Mutations in a minibinder against a DUF1330 domain-containing protein

The target was a bacterial DUF1330 domain-containing protein.

Target sequence: MGRMTGSEVRMPGALFMSQETHRYEILIGMRVDDEDGYKRYRAGMTPILESMGGSFRYDMRVSELLKGEATDPFNRLFLMSFPDQATSERFFSDPGYQAVKRAHFVDSVRSYTEIARI

Starting binder sequence: HLLSNSDLYYRFRAKQVRVAQKFRHKYEKASSPEEKERLVREAADEMLAIYREFAPLVDEETREKMRKMLEDLLEAAKRGDFKAAYFYFV

A model of the two together, with the target as the first chain:
Amino acid sequence: MGRMTGSEVRMPGALFMSQETHRYEILIGMRVDDEDGYKRYRAGMTPILESMGGSFRYDMRVSELLKGEATDPFNRLFLMSFPDQATSERFFSDPGYQAVKRAHFVDSVRSYTEIARI
Amino acid sequence: HLLSNSDLYYRFRAKQVRVAQKFRHKYEKASSPEEKERLVREAADEMLAIYREFAPLVDEETREKMRKMLEDLLEAAKRGDFKAAYFYFV
Repeated sequence: MGRMTGSEVRMPGALFMSQETHRYEILIGMRVDDEDGYKRYRAGMTPILESMGGSFRYDMRVSELLKGEATDPFNRLFLMSFPDQATSERFFSDPGYQAVKRAHFVDSVRSYTEIARI
Repeated sequence: HLLSNSDLYYRFRAKQVRVAQKFRHKYEKASSPEEKERLVREAADEMLAIYREFAPLVDEETREKMRKMLEDLLEAAKRGDFKAAYFYFV
């Protein structure tokens, strides 16, 4: 008497895990001085970010910072979204990402502020 | 309630990065070696003050991570490299 399933695994954790798979998101305000250089940074890093399941869930130009702690008033505001914290750490330590950051980010961005982790 | 060691580490890092960003642009505009030397001393004083603020609030493991970052940033500042802080991004 064969069973299609010799042992049935109850998976209440699978349903529970899908409800707990929150993305790890970082809200960043930024002062960009060199827009063309920043575009090159975004062009270089975005494919790497996306290959790891990351994205910019919100990406906004800021006309005026009315209130908030900042080294310089923001002109850009964005939310980076990652599958989890470990993925975010892997992305930021990625040698390809760091090369793009060295080439295009540091000279294009005057300052930035990590506002929150959501 | 008290912030976790991880939360305190991230706040410490954010404050250190802000100091480096502020002094990067001042240093790049400085016109004399004497002004540059003064800016490095001022940045170091601010970075150290932040360490003194946070060090008592965390466990030894977290304090060691904070000290390692402080040492790296001070070393970079001595050679006029305030851009190093830009790589302490989450």

All structures and binding outcomes described here were predicted computationally, and none was measured.

The first candidate changed valine 17 to histidine in the binder's first helix, and was predicted to be strongly deleterious. Val17 had rested against target Tyr112, whereas the mutant could not be placed reliably on the target. A larger, polar ring may have suited that nonpolar contact poorly, at least in this sequence background. The starting design remained the parent.

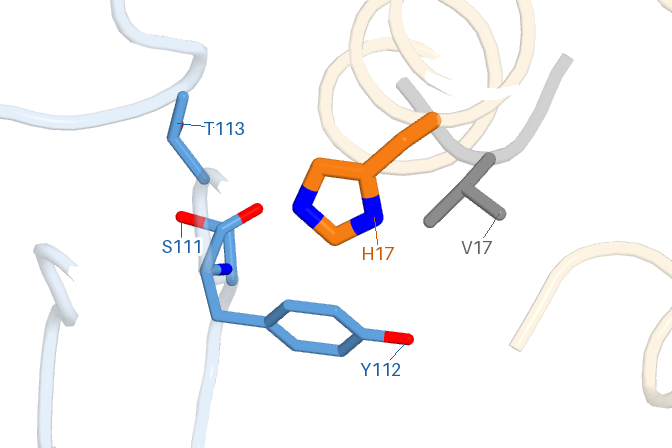
Valine 17 to histidine, overlaid on the parent's pose near target Ser111, Tyr112 and Thr113, with the old side chain gray, the new one orange and target residues blue. In every panel, a dashed line is a polar contact in that particular model; the text follows the consensus of the predictions, so the two can differ.

Histidine 25 to glutamate, farther along the same helix, made binding much less likely by the model. His25 had lain against target Arg110 and hydrogen-bonded to its backbone. Glutamate gave no dependable complex. Although an acid might pair with Arg110, repulsion from nearby target Asp72 could have outweighed that attraction.

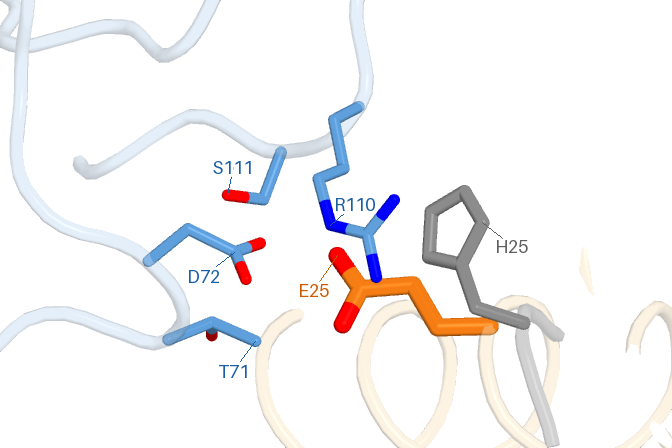
Histidine 25 to glutamate, overlaid on the parent's pose beside target Thr71, Asp72 and Arg110.

The next candidate combined tyrosine 86 to isoleucine, in the fourth helix, with phenylalanine 89 to methionine, in the terminal loop. It was predicted to bind more weakly. Tyr86 had hydrogen-bonded to the backbone of target Arg110 and leaned on Tyr112, while binder Phe89 had met target Ile28, Phe92 and Tyr112. Lost aromatic packing was a plausible cause, but the new arrangement was uncertain and the two effects could not be separated.

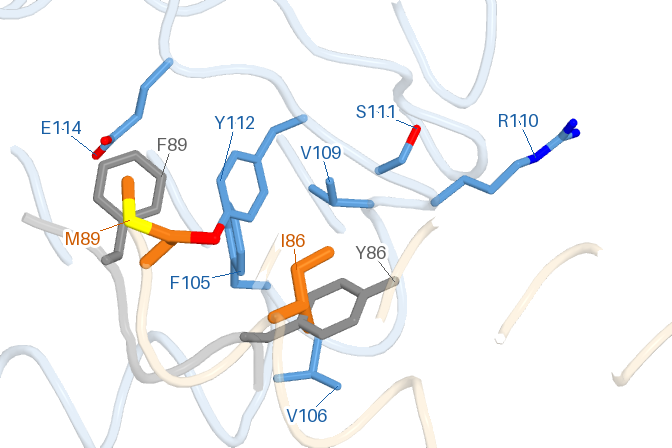
Tyrosine 86 to isoleucine and phenylalanine 89 to methionine, with target Phe105, Val106, Arg110 and Tyr112.

Valine 17 to alanine together with valine 90 to leucine was predicted to weaken binding greatly. Alanine shortened the side chain that had met target Tyr112, and leucine enlarged the binder's last residue, which had only grazed target Phe92 and Arg117. No trustworthy binding geometry emerged to show which mattered.

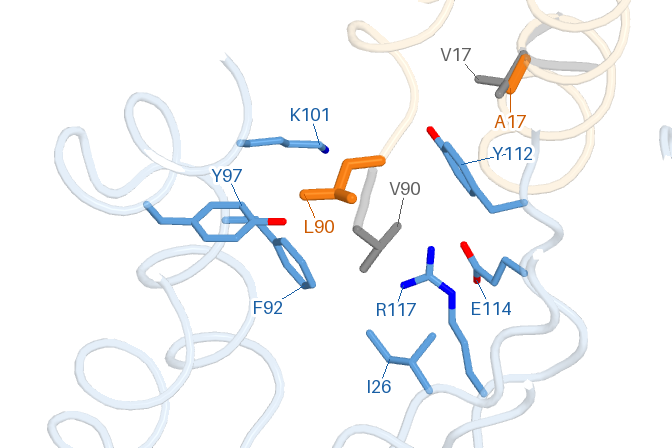
Valine 90 to leucine and valine 17 to alanine, overlaid on the parent's pose near target Phe92, Tyr112 and Arg117.

A candidate carrying histidine 25 to serine and phenylalanine 87 to methionine was far less likely to bind, by the model. In the parent, His25 had contacted target Arg110, and Phe87, on the fourth helix, had covered target Lys101, Arg102 and Val106. The mutant's position on the target was too uncertain to assign the loss to either site.

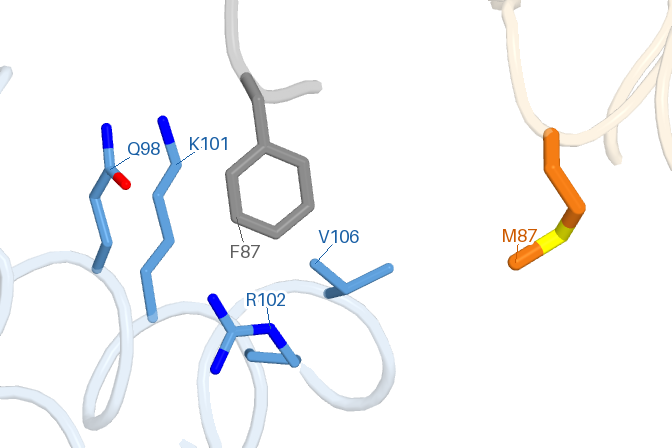
Phenylalanine 87 to methionine, overlaid on the parent's pose beside target Lys101, Arg102 and Val106.

Serine 6 to threonine, early in the first helix, with tyrosine 86 to asparagine was predicted to be beneficial. Ser6 had made no consistent contact, and Thr6 only brushed target Gln85 and Glu89. Asn86 exchanged the tyrosine's contacts with target Lys101, Arg110 and Tyr112 for packing against Phe105 and Val106 and hydrogen bonds to the backbone of Val106 and Val109. Elsewhere, binder Tyr10 gained a hydrogen bond to target Glu89, and binder Arg24 took over from His25 in bonding to the backbone of target Arg110, giving up its salt bridge to Asp107. A short amide plausibly suited this exposed backbone, although neither mutation was tested alone. This candidate became the parent.

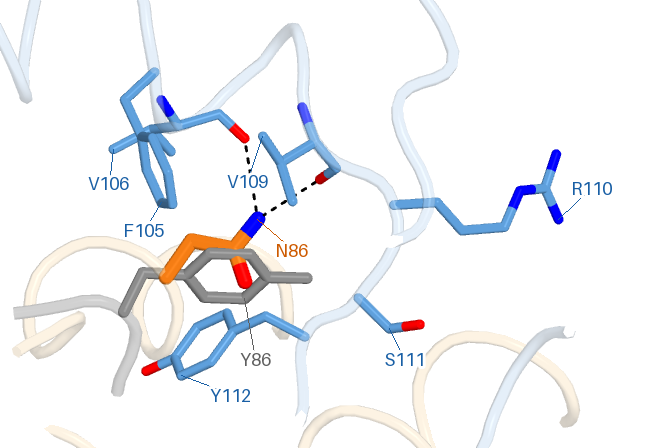
Tyrosine 86 to asparagine, with target Phe105, Val106, Val109 and Tyr112.

Asparagine 86 to leucine was predicted to be neutral. Leucine lost the hydrogen bonds to the target backbone but nestled among target Phe105, Val106, Val109 and Tyr112, and binder Lys83 gained contacts with target Val106. Nonpolar packing apparently compensated for polar bonding in a side chain of similar size. The parent kept Asn86.

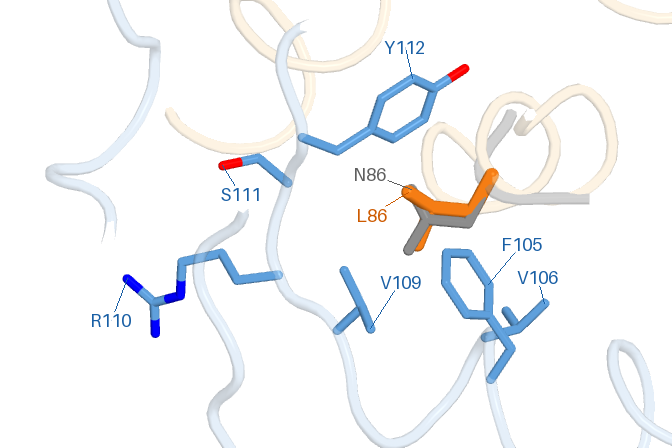
Asparagine 86 to leucine among target Phe105, Val106, Val109 and Tyr112.

Pairing valine 17 to histidine with arginine 18 to alanine was predicted to weaken binding sharply. Val17 had sat against target Tyr112, while its neighbour Arg18 had made only glancing contact with target Thr71. The model found no convincing placement for the mutant, so the cause stayed unresolved.

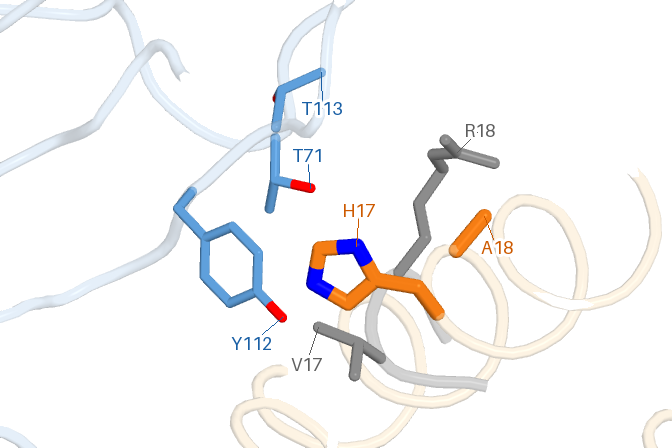
Valine 17 to histidine and arginine 18 to alanine, near target Thr71, Tyr112 and Thr113.

Valine 17 to histidine with valine 90 to proline left predicted binding about the same. His17 lay against target Ser111 and Tyr112, and Pro90 preserved the valine's contact with target Phe92. Binder Gln21 lost its hydrogen bonds to target Thr71 and Tyr112, and binder Lys83 its salt bridge to target Asp107, while binder Arg24 gained one to target Asp72. Histidine could therefore be accommodated in some settings, perhaps because proline offset its cost. The parent was unchanged.

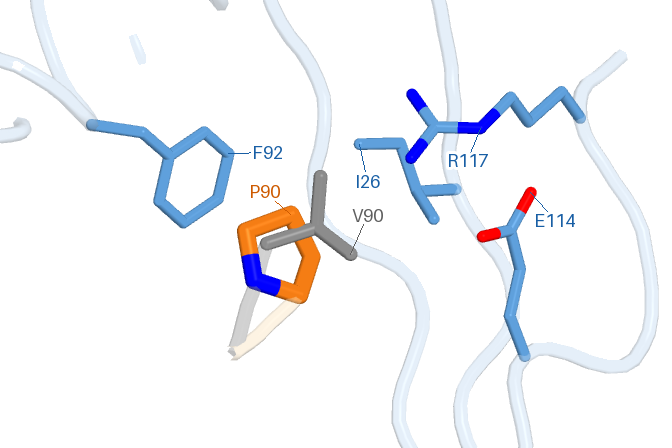
Valine 90 to proline, with target Ile26, Phe92, Glu114 and Arg117.

Arginine 24 to glutamate, a charge reversal in the first helix, was predicted to be deleterious. Arg24 had hydrogen-bonded to the backbone of target Arg110, which Glu24 scarcely reached, and the salt bridge from binder Lys83 to target Asp107 also disappeared. Arginine's length and hydrogen-bond donors seemed more useful here than a charge opposite to that of Arg110.

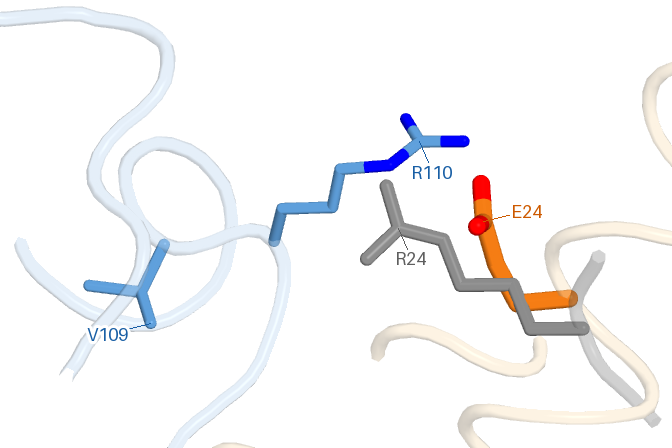
Arginine 24 to glutamate beside target Val109 and Arg110.

With histidine 25 to lysine and phenylalanine 89 to serine, the binder was predicted to bind more weakly. Lys25 traded a faint contact with target Arg110 for packing and a backbone hydrogen bond at target Thr71. In this parent, Phe89 had occupied a hydrophobic pocket formed by target Ile28, Met30, Phe78, Phe92, Phe105 and Tyr112. Of these, serine reached only Phe105 and Tyr112. Vacating the pocket probably contributed, though the lysine's share was unknown.

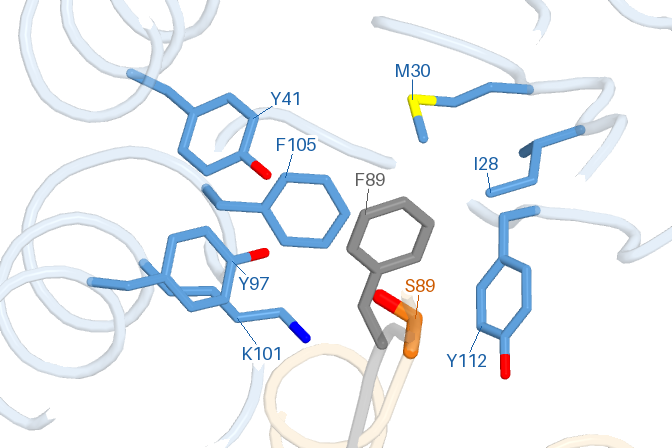
Phenylalanine 89 to serine, with target Ile28, Met30, Lys101, Phe105 and Tyr112.

Threonine 6 to alanine plus phenylalanine 87 to glutamate made binding less likely, by the model. Position 6 stayed marginal, near target Gln85. Glu87 kept the main-chain hydrogen bond to target Lys101 and contact with Arg102, but lost the ring's packing against Gln98, Lys101 and Val106. No salt bridge appeared, suggesting that this patch favored nonpolar cover despite its positive charges, although the alanine may also have mattered.

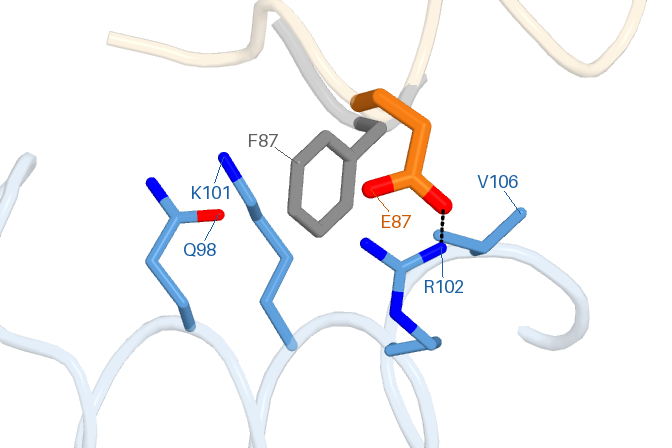
Phenylalanine 87 to glutamate near target Gln98, Lys101, Arg102 and Val106.

Histidine 25 to asparagine together with valine 90 to proline was predicted to strengthen binding greatly. Where His25 had hardly met target Arg110, Asn25 hydrogen-bonded to both Asp72 and Arg110 of the target. An amide can donate and accept hydrogen bonds, which likely suited a site between an acid and a base. Pro90 rested on target Phe92 as valine had, and may have stiffened the binder's tail. Their separate contributions were unknown, and both were carried into the new parent.

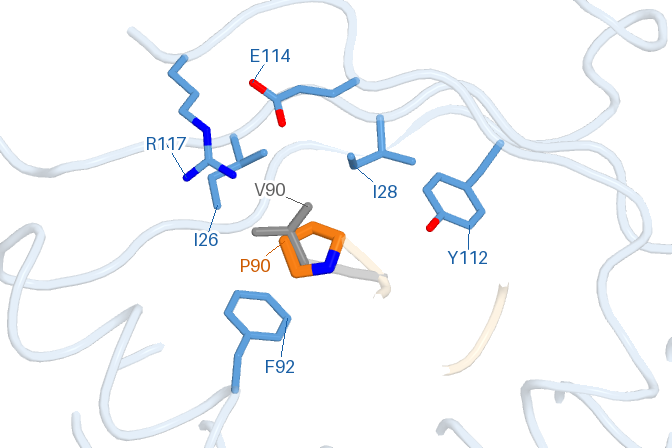
Valine 90 to proline beside target Ile26, Ile28, Phe92 and Tyr112.

The combination of tyrosine 10 to tryptophan and lysine 83 to valine was predicted to be highly deleterious. Tyr10, on the first helix, had hydrogen-bonded to target Glu89 and lain along Arg117. Lys83, on the fourth, had paired with target Asp107. The mutations removed both the hydroxyl and the charge, and either loss might explain why no reliable complex was found.

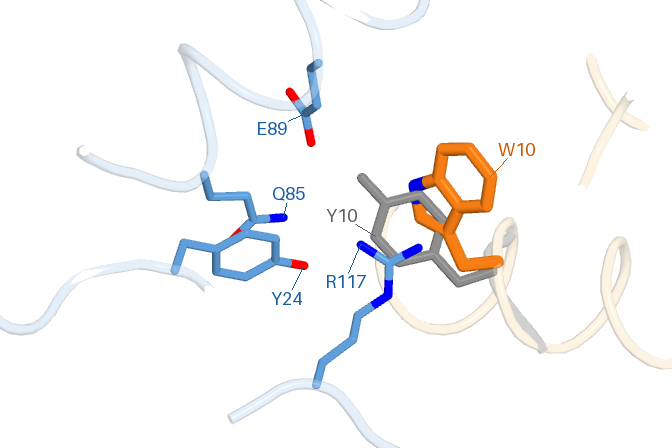
Tyrosine 10 to tryptophan, overlaid on the parent's pose near target Gln85, Glu89 and Arg117.

Tyrosine 10 to threonine with valine 17 to leucine gave a candidate predicted to bind much more weakly. Leu17 still met target Tyr112, but Thr10 held neither Glu89 nor Arg117 of the target. Links from binder Asn25 to target Asp72 and from binder Lys83 to target Asp107 were also lost. Threonine was probably too short to stand in for tyrosine, though the bulkier leucine could also have shifted the helix.

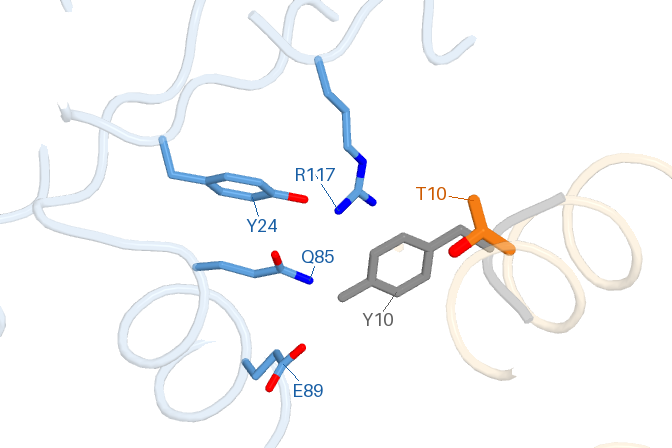
Tyrosine 10 to threonine, with target Tyr24, Gln85, Glu89 and Arg117.

Phenylalanine 87 to methionine, on its own, was predicted to be beneficial. Met87 covered the same target residues, Gln98, Lys101, Arg102 and Val106, and kept the main-chain hydrogen bond to Lys101. The contacts did not explain the gain, though a flexible nonpolar chain may have fitted this surface more closely. The result also hinted that the earlier loss with this mutation came from the accompanying Ser25 or the older background. Met87 joined the parent.

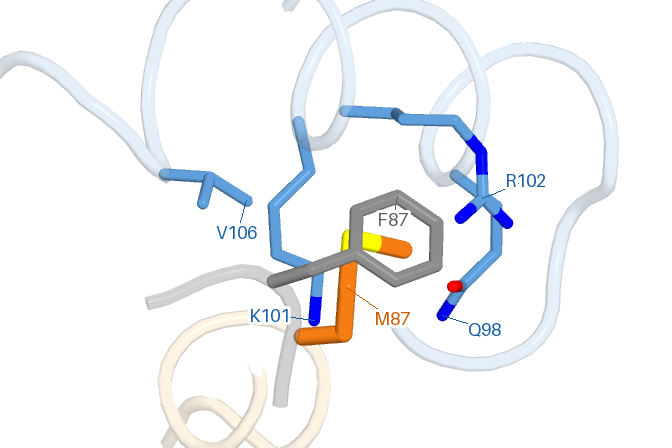
Phenylalanine 87 to methionine among target Gln98, Lys101, Arg102 and Val106.

Asparagine 25 to arginine combined with proline 90 to phenylalanine made the binder far less likely to bind, by the model. Arg25 formed a salt bridge with target Asp72 and contacted Thr71, while Phe90 spread beyond target Phe92 to Ile26, Ile28, Glu114 and Arg117. However, target Arg110 lost both its hydrogen bond with binder Asn25 and a salt bridge with binder Glu28. Those losses, or a less constrained tail, may have outweighed the added contacts.

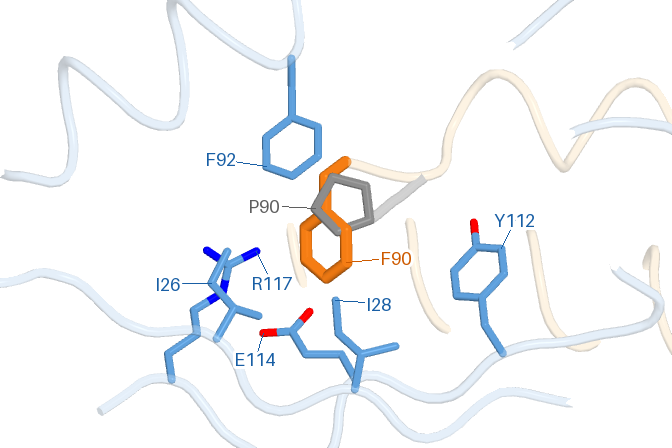
Proline 90 to phenylalanine, with target Ile26, Ile28, Phe92, Glu114 and Arg117.

Asparagine 25 to tryptophan was predicted to weaken binding. The large ring only skimmed target Arg110 and replaced neither of the amide's hydrogen bonds, and binder Glu28 again lost its salt bridge. This single change supported the inference that a compact polar group suited the site.

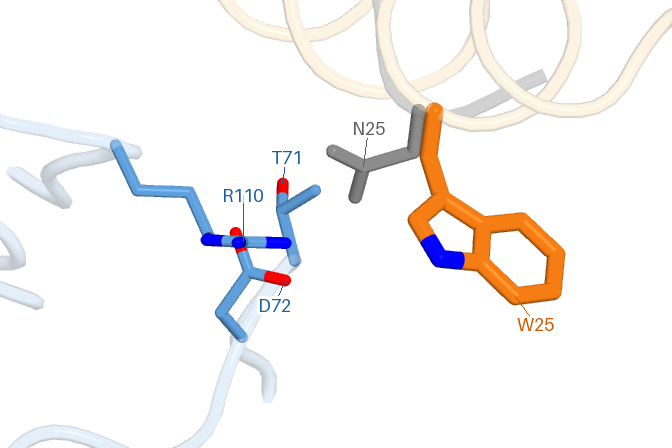
Asparagine 25 to tryptophan near target Thr71, Asp72 and Arg110.

Lysine 22 to arginine with asparagine 25 to aspartate was predicted to be deleterious. Either residue at position 22 of the first helix made only slight contact with target Thr71. Asp25 formed a salt bridge with target Arg110 but placed its negative charge near target Asp72. That repulsion was the likelier cause, consistent with the earlier glutamate result, although aspartate was not tested alone.

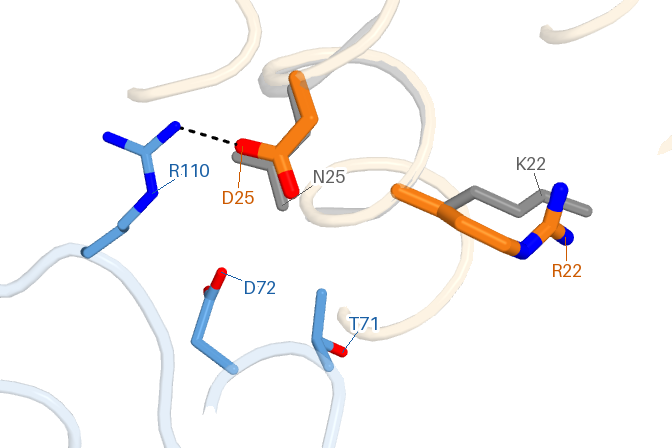
Asparagine 25 to aspartate and lysine 22 to arginine, with target Thr71, Asp72 and Arg110.

The best design overall carried serine 6 to threonine, histidine 25 to asparagine, tyrosine 86 to asparagine, phenylalanine 87 to methionine and valine 90 to proline. It was predicted to bind much more tightly than the starting design, with a confidently modelled interface.

Final binder sequence: HLLSNTDLYYRFRAKQVRVAQKFRNKYEKASSPEEKERLVREAADEMLAIYREFAPLVDEETREKMRKMLEDLLEAAKRGDFKAANMYFP

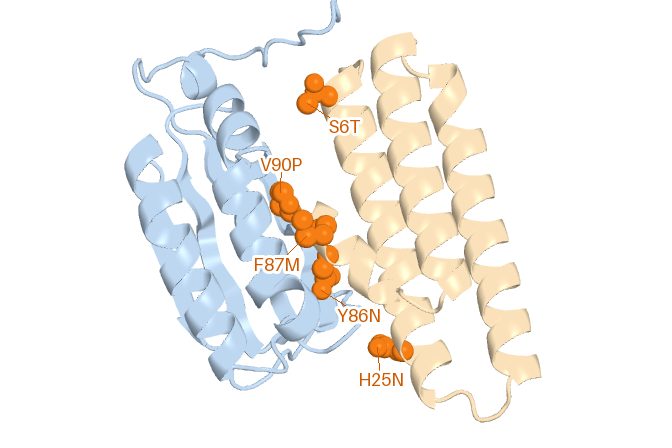
The whole final complex, with the target pale blue, the binder pale orange and the side chains that differ from the start as orange spheres.

At the binder's C-terminal end, the predictions favored an aromatic Phe89 in the target's hydrophobic pocket around Ile28, Phe92 and Tyr112, with a compact Pro90 beside it. Position 87 did best with a flexible nonpolar methionine across target Lys101, Arg102 and Val106. Position 86 accepted a medium-sized residue, either asparagine bonding to the target backbone or leucine packing in the same place, and Lys83 supplied a positive partner for target Asp107.

Along the first helix, the predictions favored Tyr10 against target Glu89 and Arg117, valine at 17 as the most dependable partner for target Tyr112, and a long hydrogen-bond donor, Arg24, reaching the backbone of target Val109 and Arg110. They preferred a neutral amide at 25, bridging target Asp72 and Arg110. Binder Gln21 and Glu28 added polar contacts but were never varied.

The model disfavored acids at 24 and 25 and bulk at 25. Candidates with small residues at 10 or 89, an acid at 87 or a large residue at 90 also fared poorly, though each carried a second mutation. An added salt bridge or a wider contact patch did not by itself ensure stronger predicted binding.